The binder, an antibody Fv, covered a surface of bacterial probable cold shock protein A made of β-strands bearing aromatic and charged side chains, together with neighbouring loops and a short helical segment. Nothing was tested in the laboratory: all structures and effects on binding were model predictions.

Target sequence: MTSGTVKWFDSKKGFGFIASDGGGPDVFVDYTEVQGAGFRSLREGQRVEFEVRRAKAGPEARGVRLLLG

Starting design: VH: EVQLVQSGAEVKKPGASVKVSCKASGYTDTRDFVHWVRQAPGQGLEWIGGIIPELGYAKYRQKFQGRVTMTADTSTSTVYMELSSLRSEDTAVYYCARFDSDDDDDPFYRYNAVWGQGTLVTVSS VL: DVQVTQSPSSLSASVGDRVTITCRSSQSVNPWLSIYSLSWYLHKPGKAPQLLIYEASNRASGVPDRFSGSGSGTDFTLTISSLQPEDFATYYCMQKFGYLLTFGQGTKVEIK

Backbone model:
Amino acid sequence: MTSGTVKWFDSKKGFGFIASDGGGPDVFVDYTEVQGAGFRSLREGQRVEFEVRRAKAGPEARGVRLLLG
Amino acid sequence: EVQLVQSGAEVKKPGASVKVSCKASGYTDTRDFVHWVRQAPGQGLEWIGGIIPELGYAKYRQKFQGRVTMTADTSTSTVYMELSSLRSEDTAVYYCARFDSDDDDDPFYRYNAVWGQGTLVTVSS
Amino acid sequence: DVQVTQSPSSLSASVGDRVTITCRSSQSVNPWLSIYSLSWYLHKPGKAPQLLIYEASNRASGVPDRFSGSGSGTDFTLTISSLQPEDFATYYCMQKFGYLLTFGQGTKVEIK
Repeated sequence: MTSGTVKWFDSKKGFGFIASDGGGPDVFVDYTEVQGAGFRSLREGQRVEFEVRRAKAGPEARGVRLLLG
Repeated sequence: EVQLVQSGAEVKKPGASVKVSCKASGYTDTRDFVHWVRQAPGQGLEWIGGIIPELGYAKYRQKFQGRVTMTADTSTSTVYMELSSLRSEDTAVYYCARFDSDDDDDPFYRYNAVWGQGTLVTVSS
Repeated sequence: DVQVTQSPSSLSASVGDRVTITCRSSQSVNPWLSIYSLSWYLHKPGKAPQLLIYEASNRASGVPDRFSGSGSGTDFTLTISSLQPEDFATYYCMQKFGYLLTFGQGTKVEIK
């Protein structure tokens, strides 16, 4: 599990990127990996927790969920 | 007003690689995917994958994972698709494409699909 | 992966005929999400695909009024109200879910 902050997410395109707390490359997130009922979207600045999968193009997020304040 | 111009036709032998270029002219959203689609003779359109040029981030259809590499050079507004270990089944016309849907900041902007002219790749022994 | 099934695979028709082509997606379109689209393309040999309909029902710029799209959920239809000589081509639906594109297998419309 890794924590990070949503750098940007475009709800029309269905993907975006997360800035990981530990640094390193931004982590790709597809809308299908966003957990929750109903609307699967993120917003810039949201705090999230996720697993990182290493893919050829770079790190990808799995199981993205909002961190409750 | 946006155009995608692809490199010319290629003839390759089985086992070789091919690299096709796609240059954008006009304004483009470099934070969205430029897609690659092919059509083999007698077959339908098949999505290969796409790349976000600003980030160099590419996603591939599982069928092509391991044989395809997409790259971008934002200084020339060009994306590339390289397909390795070519087989006769890879003979096809390869297209790059992008789909614009940004309507928030330009009320006259309409949805548009822009396709390159296509690049014929022939794989023959 | 999303599957898109197009019907029929081919049809024969005469100029002036009403033509209907259907497309079924394996994944239901959620009306609260703007991240997907279903579009229809016309494709002729030697030319790039030409967009006809976007977001299920909107006619692309410069596309004649005889082309219309309808549907929601999993079932979508392209209709050509009065077929013209230039309409003999292969038609594809394309579903976009985020970055993922999925094409139907195509419908070849041939002159009778």

The prefixes H: and L: mark the binder's heavy and light chains, each numbered sequentially; unprefixed residues belong to the target. Each mutant was made from, and compared with, the best design so far, called the reference.

## Mutant 1

H:K59→N removed a positive charge from CDR-H2 of the starting design, whose contacts could not be reliably assigned. The predicted effect was negative, and lysine stayed. The mutant's placement was also uncertain, leaving no structural explanation.

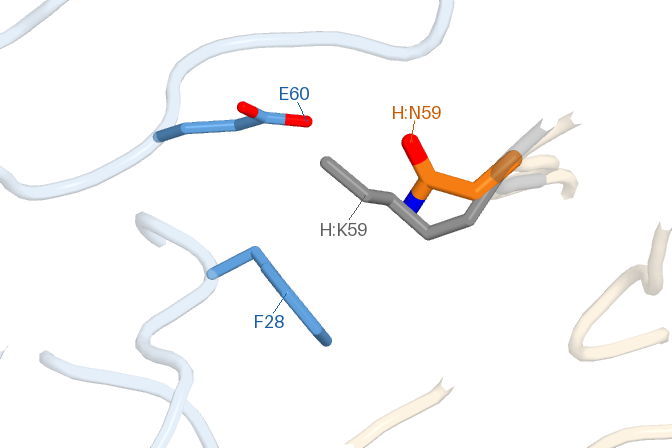
H:K59→N near F28 and E60, with the old side chain gray, the new one orange and target residues blue. Here and below, any dashes link polar atoms that lie close in one sampled model; the discussion ignores those that don't recur across predictions.

## Mutant 2

H:R31→W replaced a CDR-H1 arginine whose partners were likewise unknown. The predicted effect was positive, and this mutant became the reference. The complex now had a well-defined arrangement, with H:W31 against W8 and a backbone hydrogen bond to K13. Aromatic packing probably helped anchor the loop.

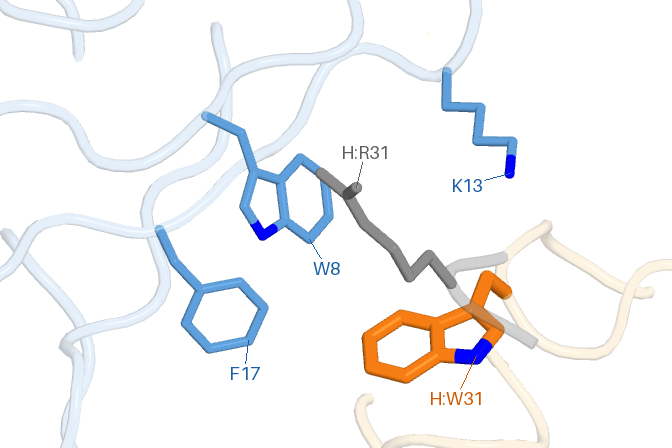
H:R31→W with W8, K13 and F17.

## Mutant 3

H:K59→T was paired with H:S101→G in CDR-H3. The lysine had formed salt bridges with D30 and E60, close to the like-charged R53, while the serine only grazed K12. The predicted effect was strongly negative, and both mutations were dropped. The mutant could not be placed reliably; losing the salt bridges was a plausible cause, although neither mutation was isolated.

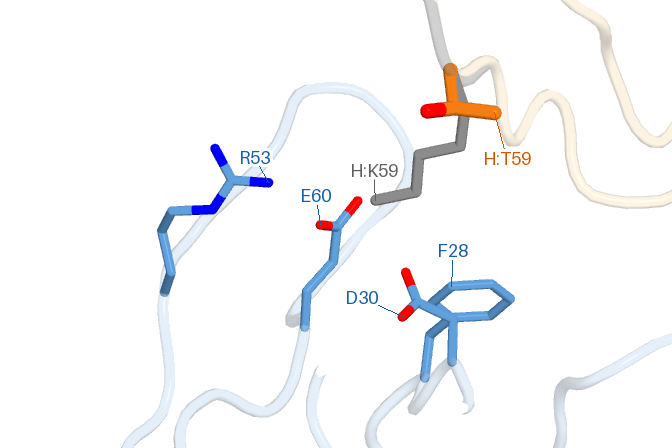
H:K59→T overlaid on the reference pose, with F28, D30, R53 and E60.

## Mutant 4

H:W31→E accompanied L:Y99→K in CDR-L3. The tryptophan had contacted W8 and K13; the tyrosine had hydrogen-bonded to D30 and rested against D30 and Y31. Together they had a negative predicted effect and were not kept. No dependable pose emerged, perhaps because two packing rings were removed at once.

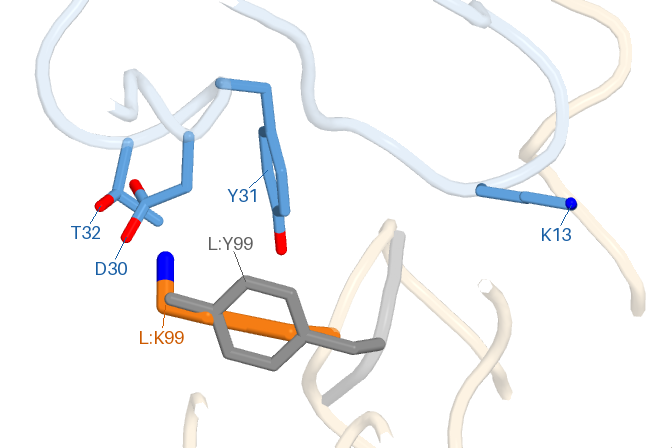
L:Y99→K overlaid on the reference pose, with K13, D30, Y31 and T32.

## Mutant 5

L:Y99→K alone replaced the ring that touched D30 and Y31. Its predicted effect was strongly negative, and the reference stood. The binding geometry again became uncertain, suggesting that this reference depended on the tyrosine's contacts. Why the preceding double mutant suffered less was unclear.

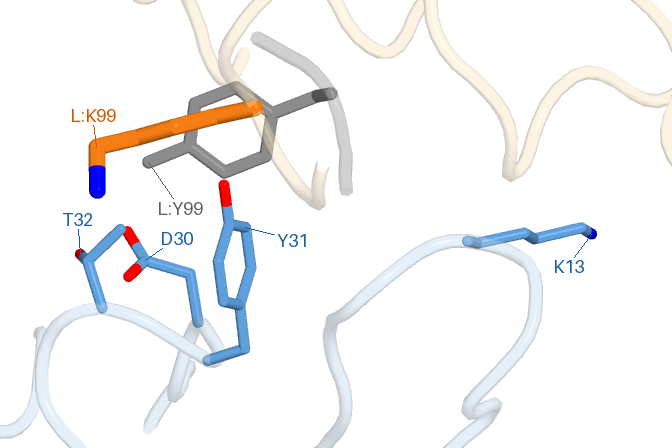
L:Y99→K superimposed on the reference pose beside K13, D30, Y31 and T32.

## Mutant 6

L:Y36→W enlarged a CDR-L1 residue that had no persistent target contact. The predicted effect was negative, so tyrosine remained. With no trustworthy pose for the mutant, contacts could not explain the result.

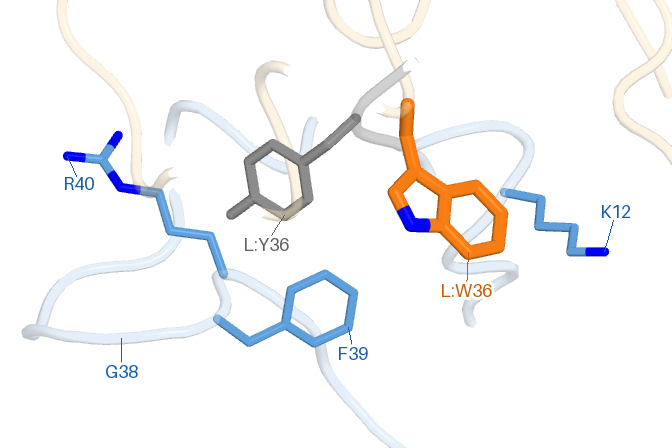
L:Y36→W with K12, G38, F39 and R40.

## Mutant 7

H:F33→W enlarged a CDR-H1 ring that lay against F15. With a positive predicted effect, it was carried forward. The tryptophan packed against K13 and hydrogen-bonded to its backbone, a likely benefit of the indole NH that phenylalanine lacks. Elsewhere, H:W31 reached F17, L:Y99 reached T32 and H:Y57 hydrogen-bonded to D30, while H:K59 and L:Y99 lost hold of D30.

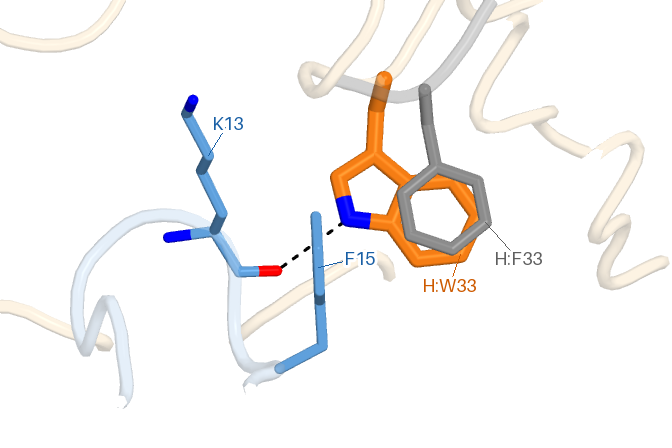
H:F33→W with K13 and F15.

## Mutant 8

L:G98→N added a side chain where CDR-L3 had brushed K12, K13 and Y31. The predicted effect was negative, and glycine was retained. Asparagine hydrogen-bonded to the S11 backbone and met G14 and Y31, and L:Y99 regained D30. However, L:F97 lost its backbone hydrogen bond to Y31, L:I35 left Y31 and H:I52 left F28, suggesting that the side chain displaced useful contacts.

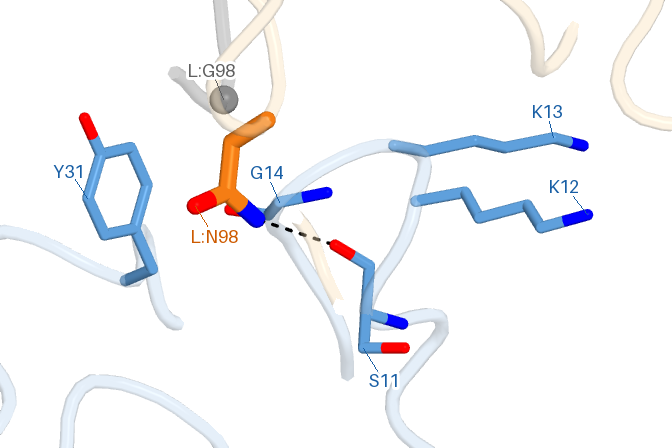
L:G98→N with S11, K12, K13, G14 and Y31.

## Mutant 9

H:S101→D was combined with L:I35→F in CDR-L1. The serine had touched K12, and the isoleucine S11 and Y31. The predicted effect was neutral, and neither was adopted. Both new residues kept those partners, and the phenylalanine also reached F39, without evident net benefit.

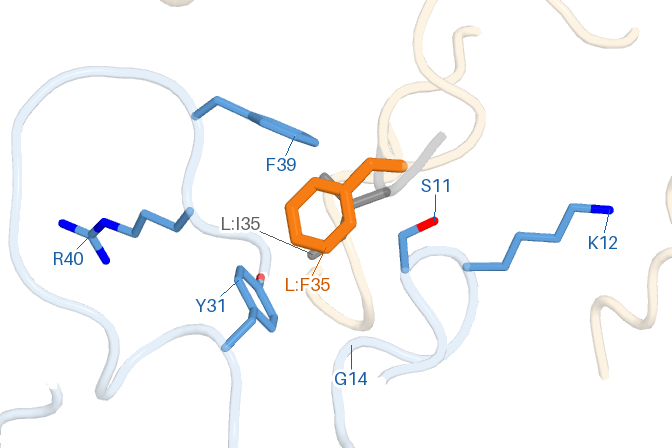
L:I35→F among target residues including S11, Y31 and F39.

## Mutant 10

H:S101→N changed only the serine beside K12. The prediction was essentially unchanged, and serine stayed. Asparagine also lay against K12, so this position appeared to tolerate different small polar residues.

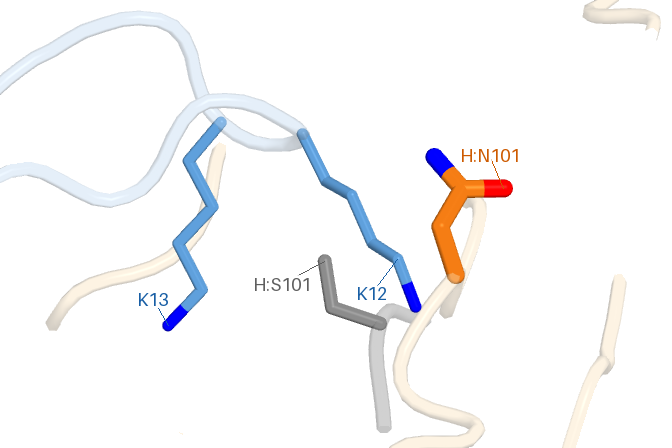
H:S101→N with K12 and K13.

## Mutant 11

H:I52→Y replaced a CDR-H2 isoleucine seated on F15 and F28. A negative predicted effect left the reference in place. Tyrosine kept F15 and hydrogen-bonded to K13 but gave up F28. Despite some gains elsewhere, H:D29 and H:D32 lost K13, and H:W31 lost F17. The larger ring may have disturbed neighbouring CDR-H1.

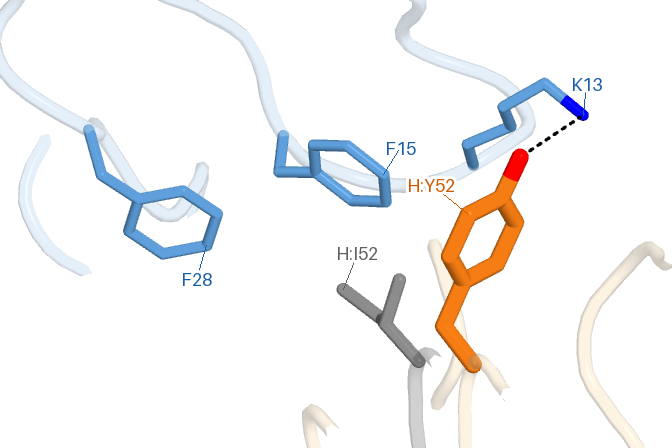
H:I52→Y with K13, F15 and F28.

## Mutant 12

H:Y57→I replaced a CDR-H2 tyrosine that touched F28 and E60 and hydrogen-bonded to D30. The predicted effect was positive, giving a new reference. Isoleucine packed against F28 and A57, H:W33 reached F15, and both the H:K59 salt bridge and L:Y99 packing returned to D30. A compact hydrophobic residue probably covered F28 while leaving its neighbours room.

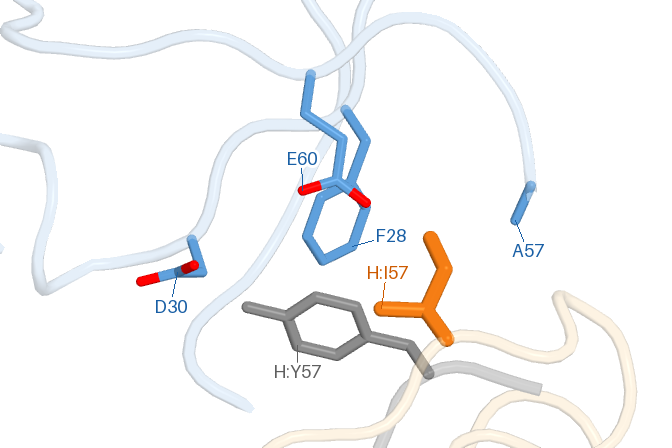
H:Y57→I with F28, D30, A57 and E60.

## Mutant 13

L:F97→I and L:Y99→K were made together. The phenylalanine had held Y31 through packing and a backbone hydrogen bond; the tyrosine had lain across D30, Y31 and T32. The pair had a positive predicted effect, and both were kept. Isoleucine preserved the Y31 contacts, while lysine formed a salt bridge with D30 and a hydrogen bond with T32. H:K59 lost D30, and L:S34 lost K12.

The new charge pairing may have helped, yet the same lysine had been strongly unfavourable in mutant 5. Either L:F97→I or the intervening heavy-chain mutations could have made the difference.

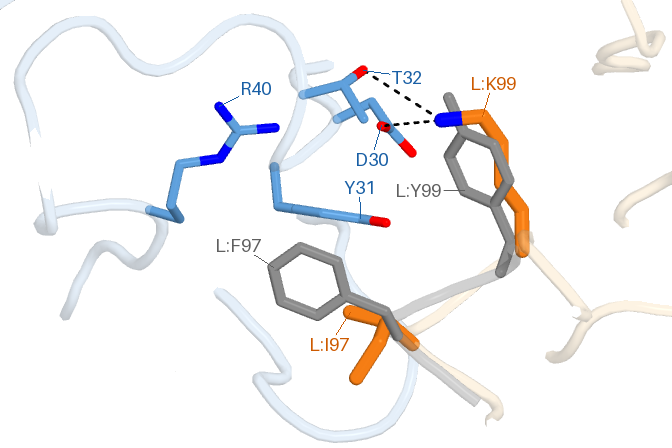
L:F97→I and L:Y99→K with D30, Y31, T32 and R40.

## Mutant 14

L:G98→S altered the glycine lightly touching K12, K13, G14 and Y31. The predicted effect was strongly negative, and the mutation was discarded. Serine hydrogen-bonded to the K13 backbone and met Y31, while L:K99 lost its bond to T32. Since asparagine was also unfavourable, the loop may have needed glycine's close fit or backbone flexibility.

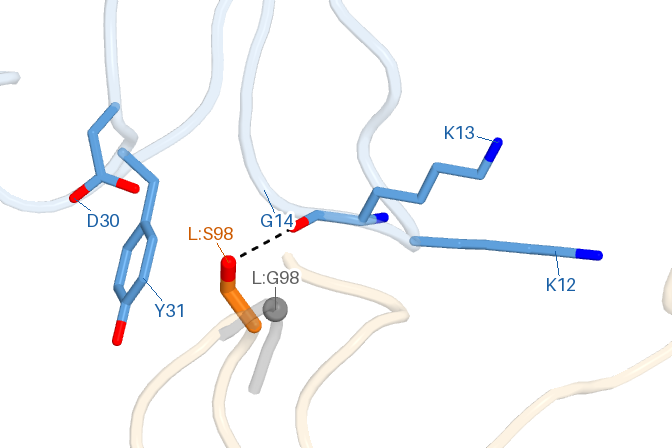
L:G98→S with K12, K13, G14, D30 and Y31.

## Mutant 15

H:I57→Y restored tyrosine where isoleucine rested on F28. The reversal had a strongly negative predicted effect, so isoleucine stayed. Tyrosine contacted F28 and E60, and L:S34 regained K12, but H:K59 lost its salt bridge to E60. As mutant 12 suggested, the ring probably interfered with that lysine's charge pairing.

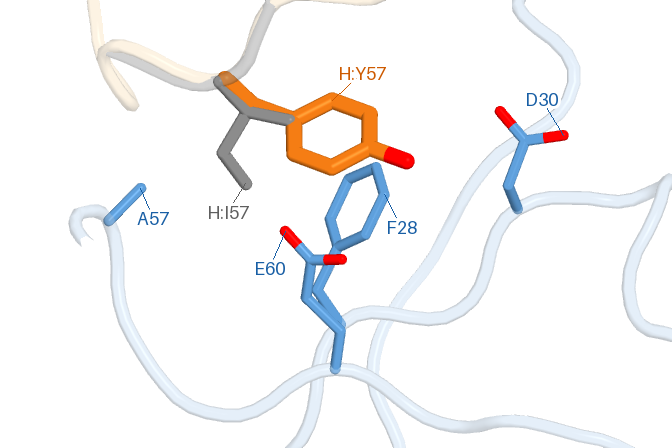
H:I57→Y with F28, D30, A57 and E60.

## Final design and target preferences

Mutant 13 was the best design, predicted to be far better than the start. It carried H:R31→W, H:F33→W, H:Y57→I, L:F97→I and L:Y99→K.

Final sequence: VH: EVQLVQSGAEVKKPGASVKVSCKASGYTDTWDWVHWVRQAPGQGLEWIGGIIPELGIAKYRQKFQGRVTMTADTSTSTVYMELSSLRSEDTAVYYCARFDSDDDDDPFYRYNAVWGQGTLVTVSS VL: DVQVTQSPSSLSASVGDRVTITCRSSQSVNPWLSIYSLSWYLHKPGKAPQLLIYEASNRASGVPDRFSGSGSGTDFTLTISSLQPEDFATYYCMQKIGKLLTFGQGTKVEIK

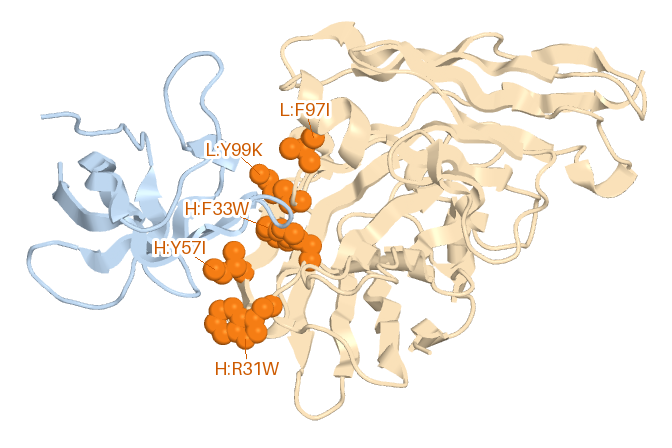
The whole final complex, with the target pale blue, the binder pale orange and side chains differing from the start as orange spheres.

The predictions favoured hydrophobic cover for the target's aromatic strands: tryptophan at H:31 against W8, tryptophan at H:33 against F15 and bonded to the K13 backbone, and compact isoleucines at H:52 and H:57 around F28. H:L55, never varied, covered F17 and F28.

Around this patch, the favoured design paired H:D29 with K13, H:K59 with E60 and L:K99 with D30. Lysine at L:99 was favoured only in the later background, alongside L:I97, which held Y31. Small polar substitutions at H:101 made little difference.

The predictions argued against tyrosine at H:52 or H:57, tryptophan at L:36, removal of the H:59 lysine and replacement of glycine at L:98. An added hydrogen bond did not improve predicted binding when it came at the cost of key neighbouring contacts.